# Side-chain choices in a minibinder for MprA

How can a small protein grip a surface where nonpolar side chains lie among charged ones and exposed backbone? Covering hydrocarbon is favorable, but stripping water from a polar group costs energy unless a new partner takes its place. This is the problem posed by a site of helix, strand and loop on the response regulator MprA from Planctomycetota.

Target sequence: MQLTHPNVLITDDDRDFRLSLADALTRRGYAPVLAADGIEALDVIRHGNIHLALMDVHMPRLDGLGTLETVRSQHPDMPCILMSAELDDAIVARAIALRTPEVLRKPFRLQVLAEKIQRLMDAAYRIR

Starting minibinder, 64 residues: NYEFTPEEFLVAAKYYMLRVIEGFSKEEAKKEVKKLAKEYGVKDFDKFFKEFLEYMKELFGDLN

Backbone model:
């Protein structure tokens, strides 16, 4: 059943990072969808078939934790990974409270991200 | 189900940071956050910690 390329949303206001990550995920068999801020991300999630969302914590206007809060109210089981250049206990505590235990500190190795994506995809969409 | 307090989420966050970011062993991370939990007034650390680990496992769906 999972022969399609899963749709992975990349939300980050850094255009070069967003495009570079999209290229890397495409090479690994995913179908990236891009958003530049939390408002675009919510629109994509509402209208797209997103299987997993990557969200940067620190974005202008609506940050990643605020975006996640809305995602959880509307899509309680969507797998999400938060990314942050600056992690502290408060960010992580809120992520855990929002049912998002996967957080990556930037910079991270792509292999680490890929393993987290696959683990969450298996947990969310694997039958058996 | 068990409802975590804000203080308990901060203790849980510290455990995650020690284990995932700083590379502490399970034993060392648990020891450190037990001290923090006492400071924050968490009354039954063993119950909280068991419930927290089950909460994380449920969210992951991680079977091995």
């Amino acid at each position: 059943m999972q022969l399609t390329h899963p749709n992975v949303l990349i939300t980050d206001d850094d255009r070069d990072f967003r495009l570079s990550l999209a290229d890397a995920l495409t090479r690994r068999g995913y179908a990236p969808v891009l958003a530049a801020d939390g408002i675009e991300a919510l629109d994509v999630i509402r209208h797209g078939n997103i299987h997993l969302a990557l969200m940067d914590v620190h974005m202008p206007r609506l940050d990643g934790l605020g975006t996640l809060e809305t995602v959880r109210s509307q899509h309680p089981d969507m797998p999400c990974i938060l990314m942050s250049a600056e992690l502290d206990d408060a960010i992580v505590a809120r992520a855990i409270a929002l049912r998002t235990p996967e957080v990556l500190r930037k910079p991270f190795r792509l292999q680490v991200l890929a393993e987290k994506i696959q683990r969450l995809m298996d947990a969310a969409y694997r039958i058996r | 189900n068990y409802e975590f307090t804000p203080e308990e989420f901060l203790v849980a966050a510290k455990y995650y940071m020690l284990r995932v970011i700083e590379g502490f062993s399970k034993e060392e991370a648990k020891k450190e956050v037990k001290k923090l939990a006492k400071e924050y007034g968490v009354k039954d650390f063993d119950k909280f910690f068991k419930e927290f680990l089950e909460y994380m496992k449920e969210l992951f769906g991680d079977l091995n």

None of these binders has been made or tested; the structures and binding effects are all predictions. Each trial makes one replacement in the binder and compares the result with the baseline, the best design up to that point.

1. The binder's loop residue Phe60 rests against target Pro101, Glu102 and Leu120. What happens to binding with p.Phe60Asn? Predicted binding decreases sharply, and the baseline stands. The variant has no reliable bound structure to inspect, but a polar amide may be costly to bury beside proline and leucine.

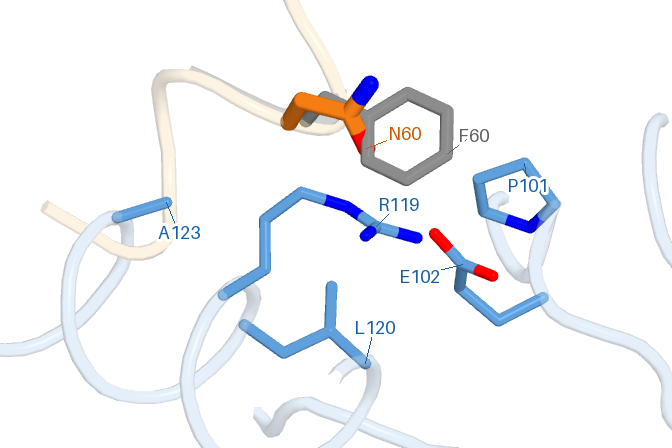
Close-up of p.Phe60Asn overlaid on the earlier pose, with the old side chain gray, the new one orange, and target residues including Pro101, Glu102 and Leu120 blue. The close-ups each come from a single predicted structure, whose polar contacts are dashed; the discussion ignores those that don't recur across predictions.

2. Ala13, in the binder's first helix, touches target Asp89, Val92 and Ala93. Is p.Ala13Ser a neutral change? No, it is predicted to be highly detrimental and is dropped. No dependable complex emerges. The space probably suits a methyl group, leaving an added hydroxyl short of room or of a partner.

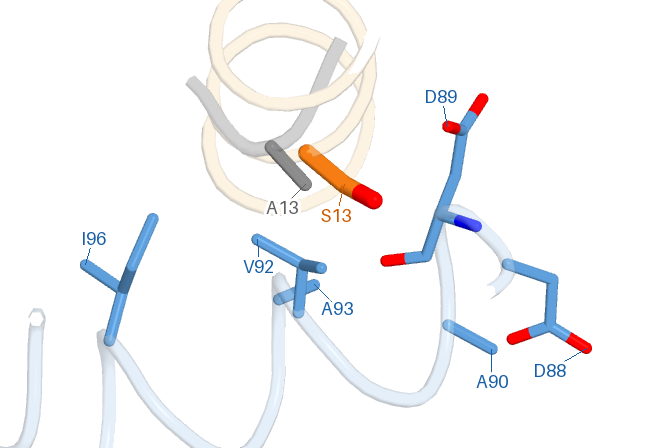
The p.Ala13Ser variant on the earlier pose, beside target Asp89, Val92 and Ala93.

3. Phe52, in the binder's third helix, makes no consistent contact with the target. Should p.Phe52Ile leave binding intact or change it? It changes predicted binding much for the worse and is discarded. The binder's placement becomes uncertain. Interface contacts do not explain this; the ring may support the binder's own fold.

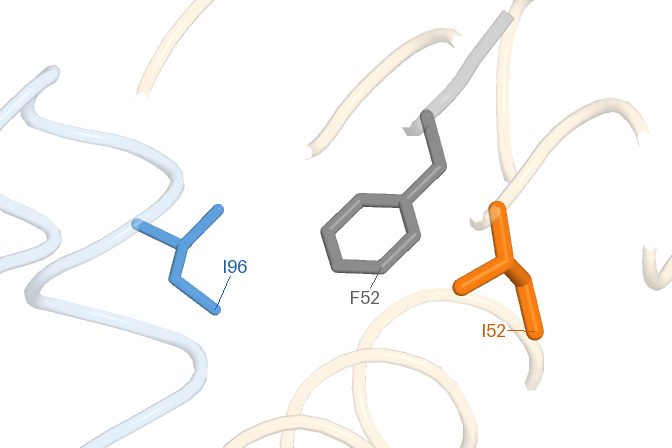
The p.Phe52Ile replacement, shown with target Ile96.

4. The binder's loop residue Asp62 only grazes target Arg119. Does p.Asp62Ser improve affinity? No, predicted affinity drops steeply, so aspartate stays. The variant finds no convincing placement. So light a contact hardly explains the loss, although attraction between opposite charges could matter without close packing.

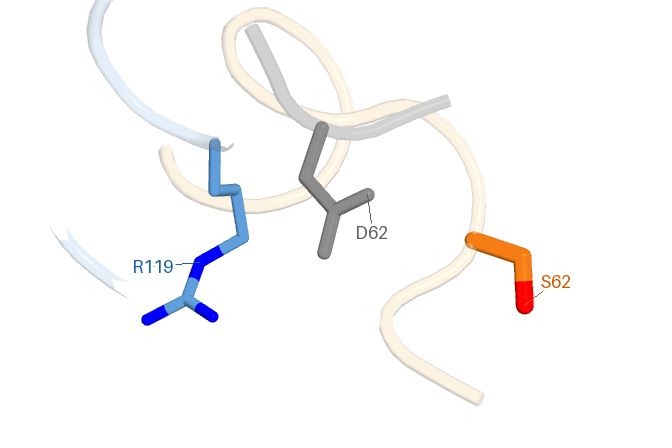
The p.Asp62Ser variant on the earlier pose, with target Arg119.

5. Ile21, in the binder's first helix, lies against target Arg105. Does the p.Ile21Phe variant bind more tightly or more loosely than the baseline? More tightly, by prediction, and it becomes the new baseline. Phe21 keeps the arginine contact and also reaches target Leu87, suggesting that the broader ring covers more nonpolar surface.

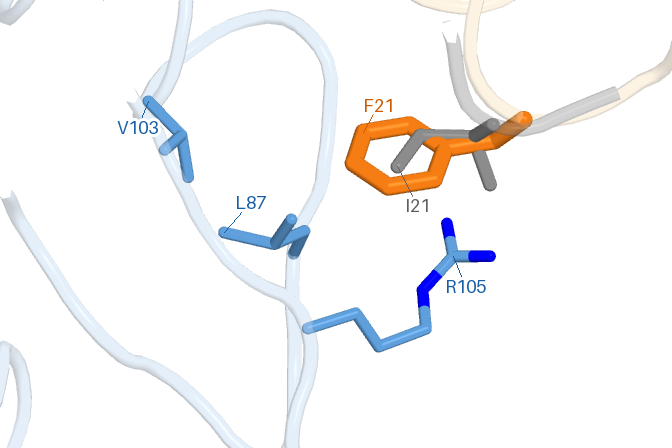
The p.Ile21Phe replacement beside target Leu87, Val103 and Arg105.

6. The binder's Phe21 now spans target Leu87 and Arg105. Would you expect p.Phe21Ser to help engagement? No, it is predicted to hinder engagement severely, and phenylalanine remains. The bound arrangement is unresolved. Serine presumably offers neither the bulk to cover the leucine nor a charge to attract the arginine.

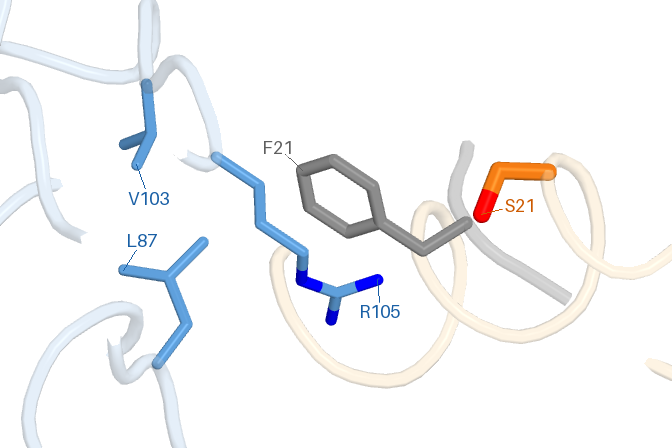
The p.Phe21Ser variant on the earlier pose, near target Leu87, Val103 and Arg105.

7. In this baseline, binder Phe60 touches target Pro101 and Glu102. What happens to binding with p.Phe60Tyr? Computed binding decreases greatly, and the replacement is rejected. There is no trustworthy complex to examine. As with asparagine, a polar side-chain group may be poorly accommodated here.

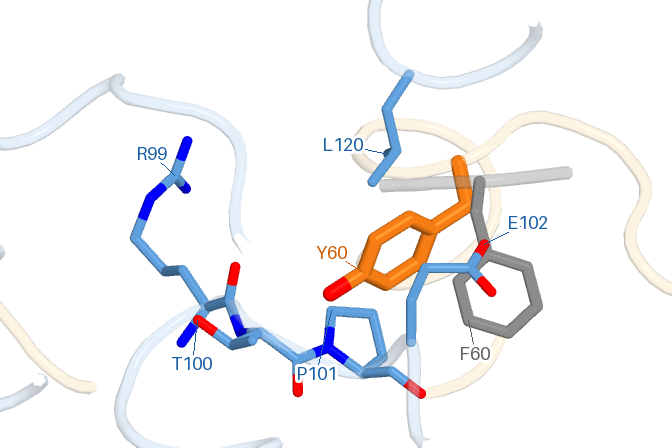
The p.Phe60Tyr variant on the earlier pose, near target Pro101, Glu102 and Leu120.

8. Binder Phe21 still meets target Leu87 and Arg105. Is p.Phe21Asp neutral for binding? No, it is detrimental in the prediction and is not kept. Asp21 forms a salt bridge with the arginine but gives up the leucine contact. The charge pair probably repays part of the lost packing, which would explain a milder setback than serine's.

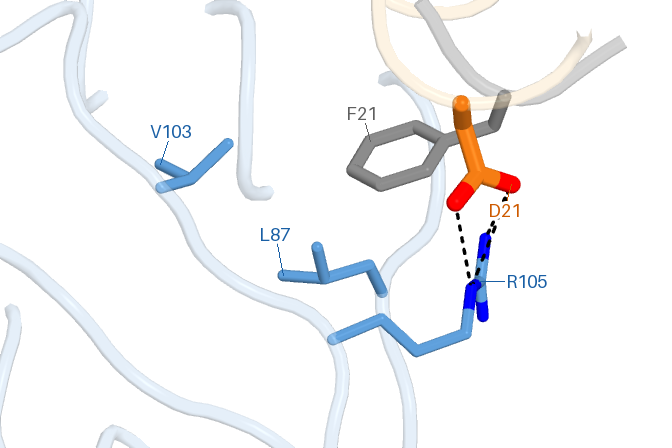
The p.Phe21Asp replacement with target Leu87, Val103 and Arg105.

9. Phe9, in the binder's first helix, leans on target Ile96 and Ala97. Should p.Phe9Met leave binding intact or change it? It leaves predicted binding about the same, and the baseline is retained. Met9 keeps those contacts and adds target Ala93, while binder Tyr16 and Met56 pick up target Ile96. A flexible nonpolar chain apparently substitutes for the ring, though the added contacts bring no clear gain.

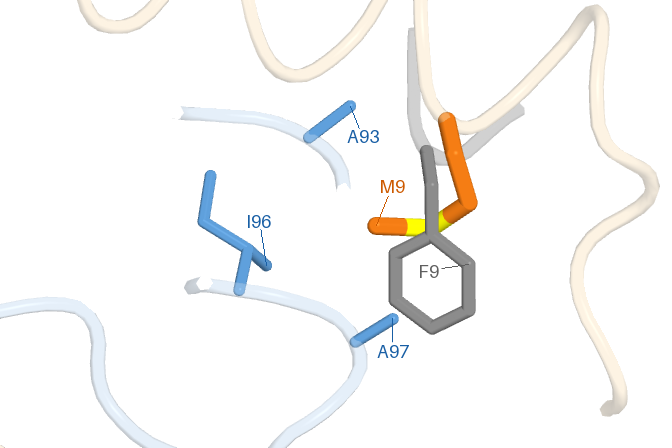
The p.Phe9Met replacement beside target Ala93, Ile96 and Ala97.

10. Tyr55, in the binder's third helix, sits against target Ile96 and hydrogen-bonds to its backbone. Does p.Tyr55Trp improve affinity? No, modelled affinity falls far, so tyrosine stays. No reliable binding arrangement appears. Tryptophan is bulkier and lacks the hydroxyl, so it probably cannot reproduce the same fit and hydrogen bond.

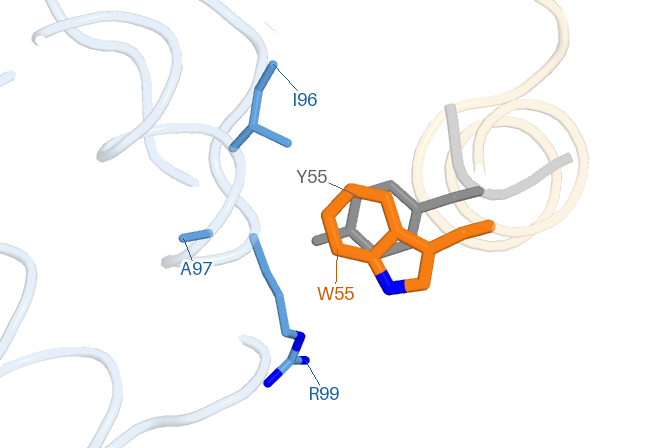
The p.Tyr55Trp replacement near target Ile96, Ala97 and Arg99.

11. The ring of binder Phe60 lies on target Pro101 and Glu102. Does the p.Phe60Gly variant bind more tightly or more loosely? Far more tightly, according to the prediction, and it becomes the baseline. Gly60 only brushes target Glu102, Arg119 and Leu120, so its contacts do not explain the gain. Glycine may let the loop adopt a shape that phenylalanine, asparagine and tyrosine all obstruct.

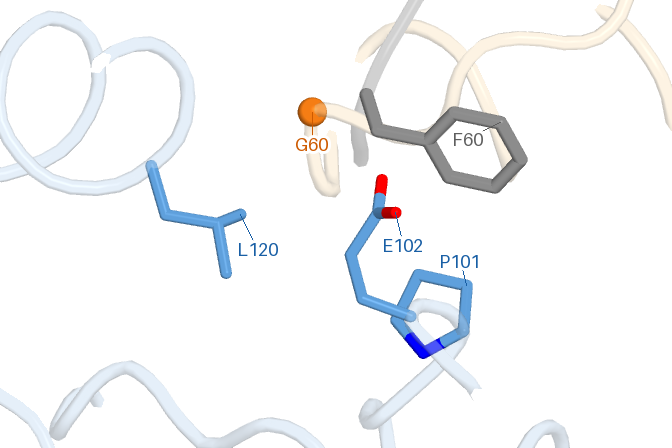
The p.Phe60Gly replacement with target Pro101, Glu102 and Leu120.

12. The methyl group of binder Ala13 sits among target Asp89, Val92 and Ala93. Would you expect p.Ala13Met to help engagement? No, it is expected to hinder engagement greatly and is set aside. The binder cannot be placed with confidence. Methionine's length probably keeps the facing helices from closing together.

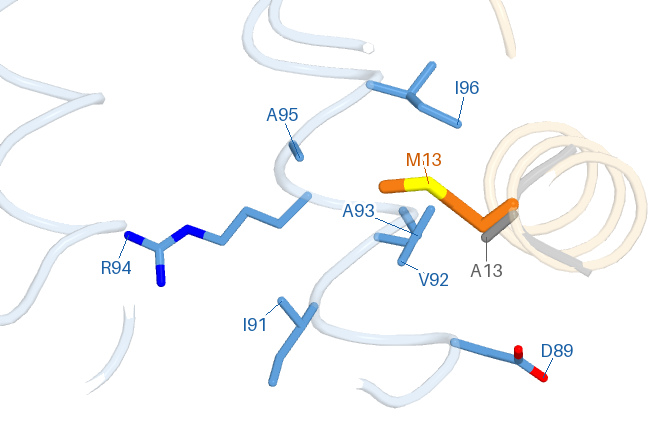
The p.Ala13Met variant on the earlier pose, among target Asp89, Val92, Ala93 and Ile96.

13. Leu59, in the binder's third helix, contacts target Arg99 and Pro101. What happens to binding with p.Leu59Met? Predicted binding decreases sharply, and leucine is retained. No well-defined complex results. Both side chains are nonpolar, so leucine's branched shape may be what suits this target loop.

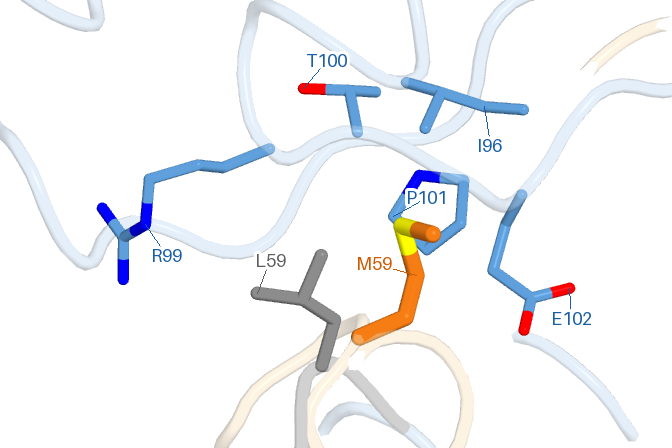
The p.Leu59Met variant on the earlier pose, beside target Arg99 and Pro101.

14. Binder Ala13 still faces target Asp89, Val92 and Ala93. Is p.Ala13Val a neutral change? No, it is computed to be strongly detrimental and is dropped. Val13 touches the same residues, and binder Phe9, Tyr16 and Phe21 gain contact with target Ala93, Ile96 and Val103, respectively. However, binder Tyr55 loses its packing against target Ile96. The extra bulk may shift the interface into a poorer fit.

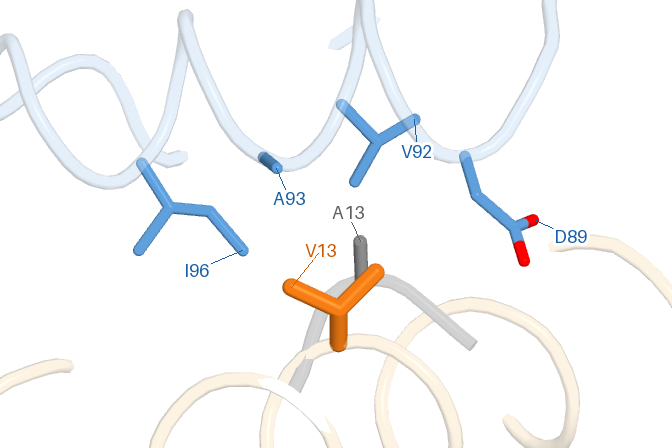
The p.Ala13Val replacement among target Asp89, Val92, Ala93 and Ile96.

15. An aromatic ring can also be tried where binder Ala13 meets target Asp89, Val92 and Ala93. Should p.Ala13Tyr leave binding intact or change it? The predicted change is much for the worse, and alanine stays. The bound position is uncertain. Together with serine, methionine and valine, this suggests little room for anything beyond a methyl group.

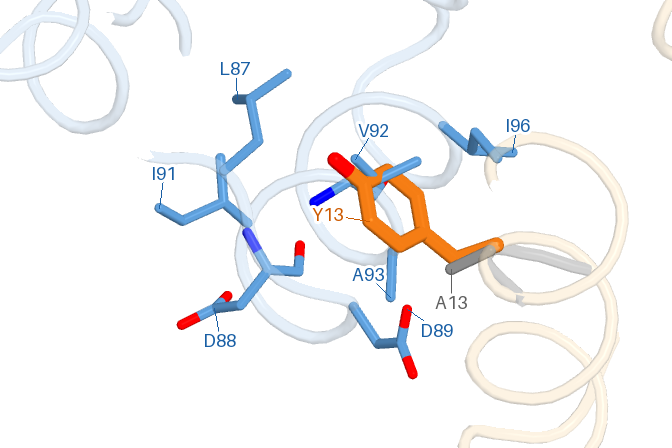
The p.Ala13Tyr variant on the earlier pose, with target Leu87, Asp89, Val92 and Ala93.

16. Binder Phe9 covers target Ile96 and Ala97. Does p.Phe9Leu improve affinity? Yes, predicted affinity improves, and the replacement joins the baseline. Leu9 keeps the same partners. Elsewhere, binder Phe21 reaches target Val103, and binder Tyr55 meets target Arg99 and hydrogen-bonds to its backbone, while binder Tyr16 loses its hydrogen bond to target Pro101. The smaller side chain may let the binder settle more favorably.

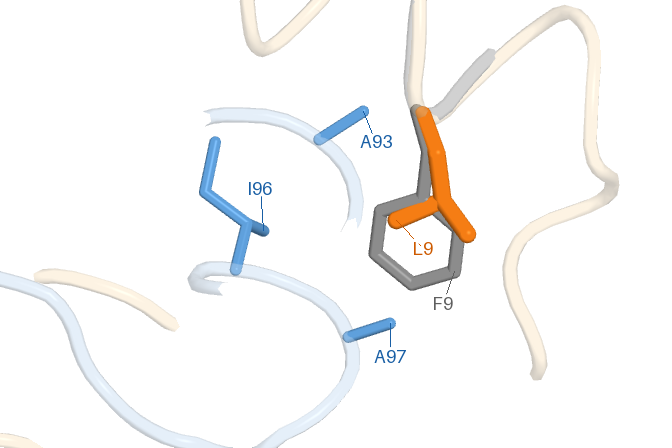
The p.Phe9Leu replacement beside target Ala93, Ile96 and Ala97.

17. Leu10, in the binder's first helix, now only skims target Asp89, Ala90 and Ala93. Does the p.Leu10Ile variant bind more tightly or more loosely? Neither; it is predicted to bind about as well, and the baseline stands. Ile10 lightly touches target Asp89 and Ala93, probably too lightly for the difference in branching to matter.

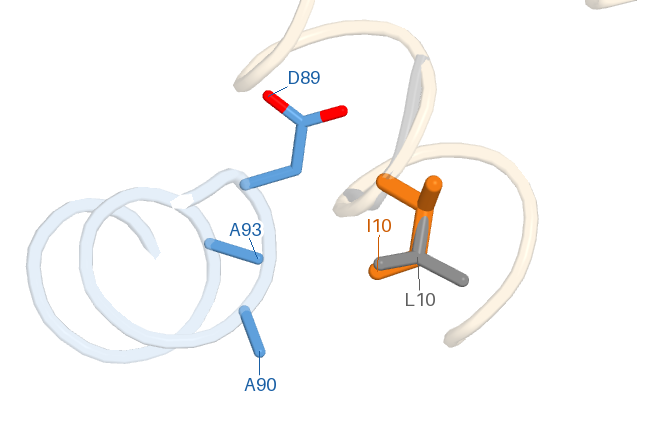
The p.Leu10Ile replacement near target Asp89, Ala90 and Ala93.

18. Binder Leu9 rests on target Ile96 and Ala97. Would you expect p.Leu9Val to help engagement? No, it hinders modelled engagement, so leucine remains. Val9 touches target Ala93 instead, and binder Met17 gains contact with target Asp88. Valine seems too short for the patch that phenylalanine, methionine and leucine all reach.

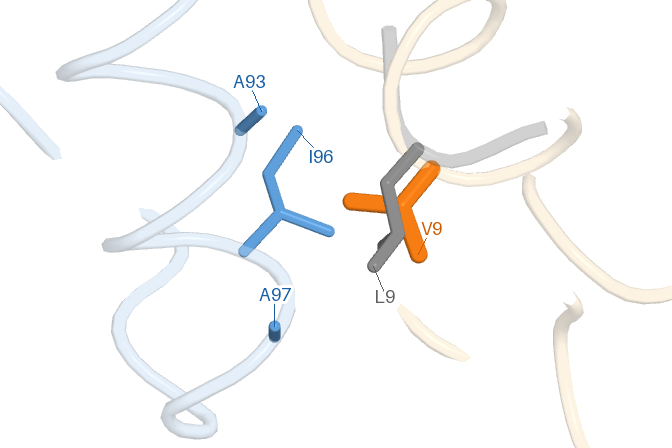
The p.Leu9Val replacement with target Ala93, Ile96 and Ala97.

19. Tyr16, in the binder's first helix, lies against target Val92 and Val103 and hydrogen-bonds to the latter's backbone. What happens to binding with p.Tyr16Val? Predicted binding decreases greatly, and tyrosine is kept. No dependable complex is obtained. Valine probably sacrifices both the ring's reach and the hydroxyl's hydrogen bond.

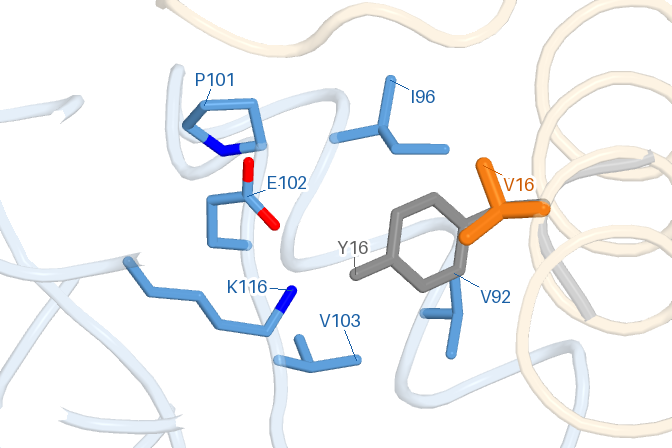
The p.Tyr16Val variant on the earlier pose, near target Val92, Pro101 and Val103.

The best design overall carries p.Phe9Leu + p.Ile21Phe + p.Phe60Gly. It is predicted to bind far better than the starting design, through a confidently modelled interface.

Final sequence: NYEFTPEELLVAAKYYMLRVFEGFSKEEAKKEVKKLAKEYGVKDFDKFFKEFLEYMKELGGDLN

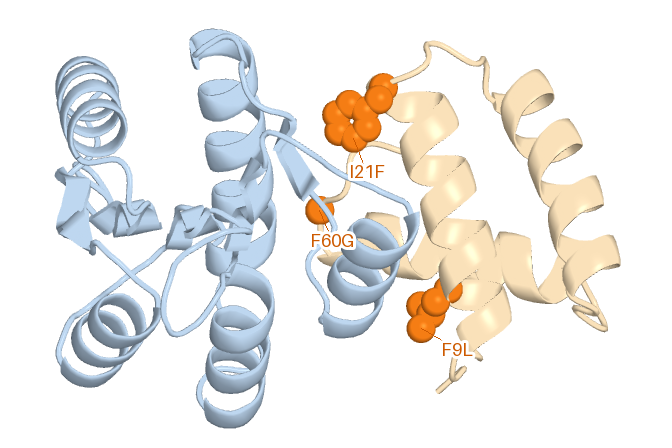
The whole final complex, with the target pale blue, the binder pale orange and side chains that differ from the start as orange spheres.

What does this target want from a binder? Along the binder's first helix, the predictions favor nonpolar side chains of well-matched size. Leucine at position 9 reaches target Ile96 and Ala97, alanine at 13 fits against target Asp89, Val92 and Ala93, and phenylalanine at 21 covers target Leu87, Val103 and Arg105. Position 10 accepts leucine or isoleucine. On the third helix, Leu59 is favored against target Arg99 and Pro101. Binder Met17 and Met56 also contribute packing, though no trial varies them.

The favored polar groups have specific partners. Binder Tyr16 hydrogen-bonds to the target backbone at Val103, and binder Tyr55 does so at Ile96 and Arg99. In the binder's loop, the predictions prefer glycine at 60 and aspartate at 62, which in the final model forms a salt bridge with target Arg119 and hydrogen-bonds through its own backbone to target Glu102.

The predictions argue against enlarging binder Ala13, shortening position 9 to valine, or putting small polar residues at 21. They also disfavor valine at 16, tryptophan at 55, methionine at 59, asparagine or tyrosine at 60, and serine at 62. They favor keeping binder Phe52 as well, even though it makes no lasting contact with the target.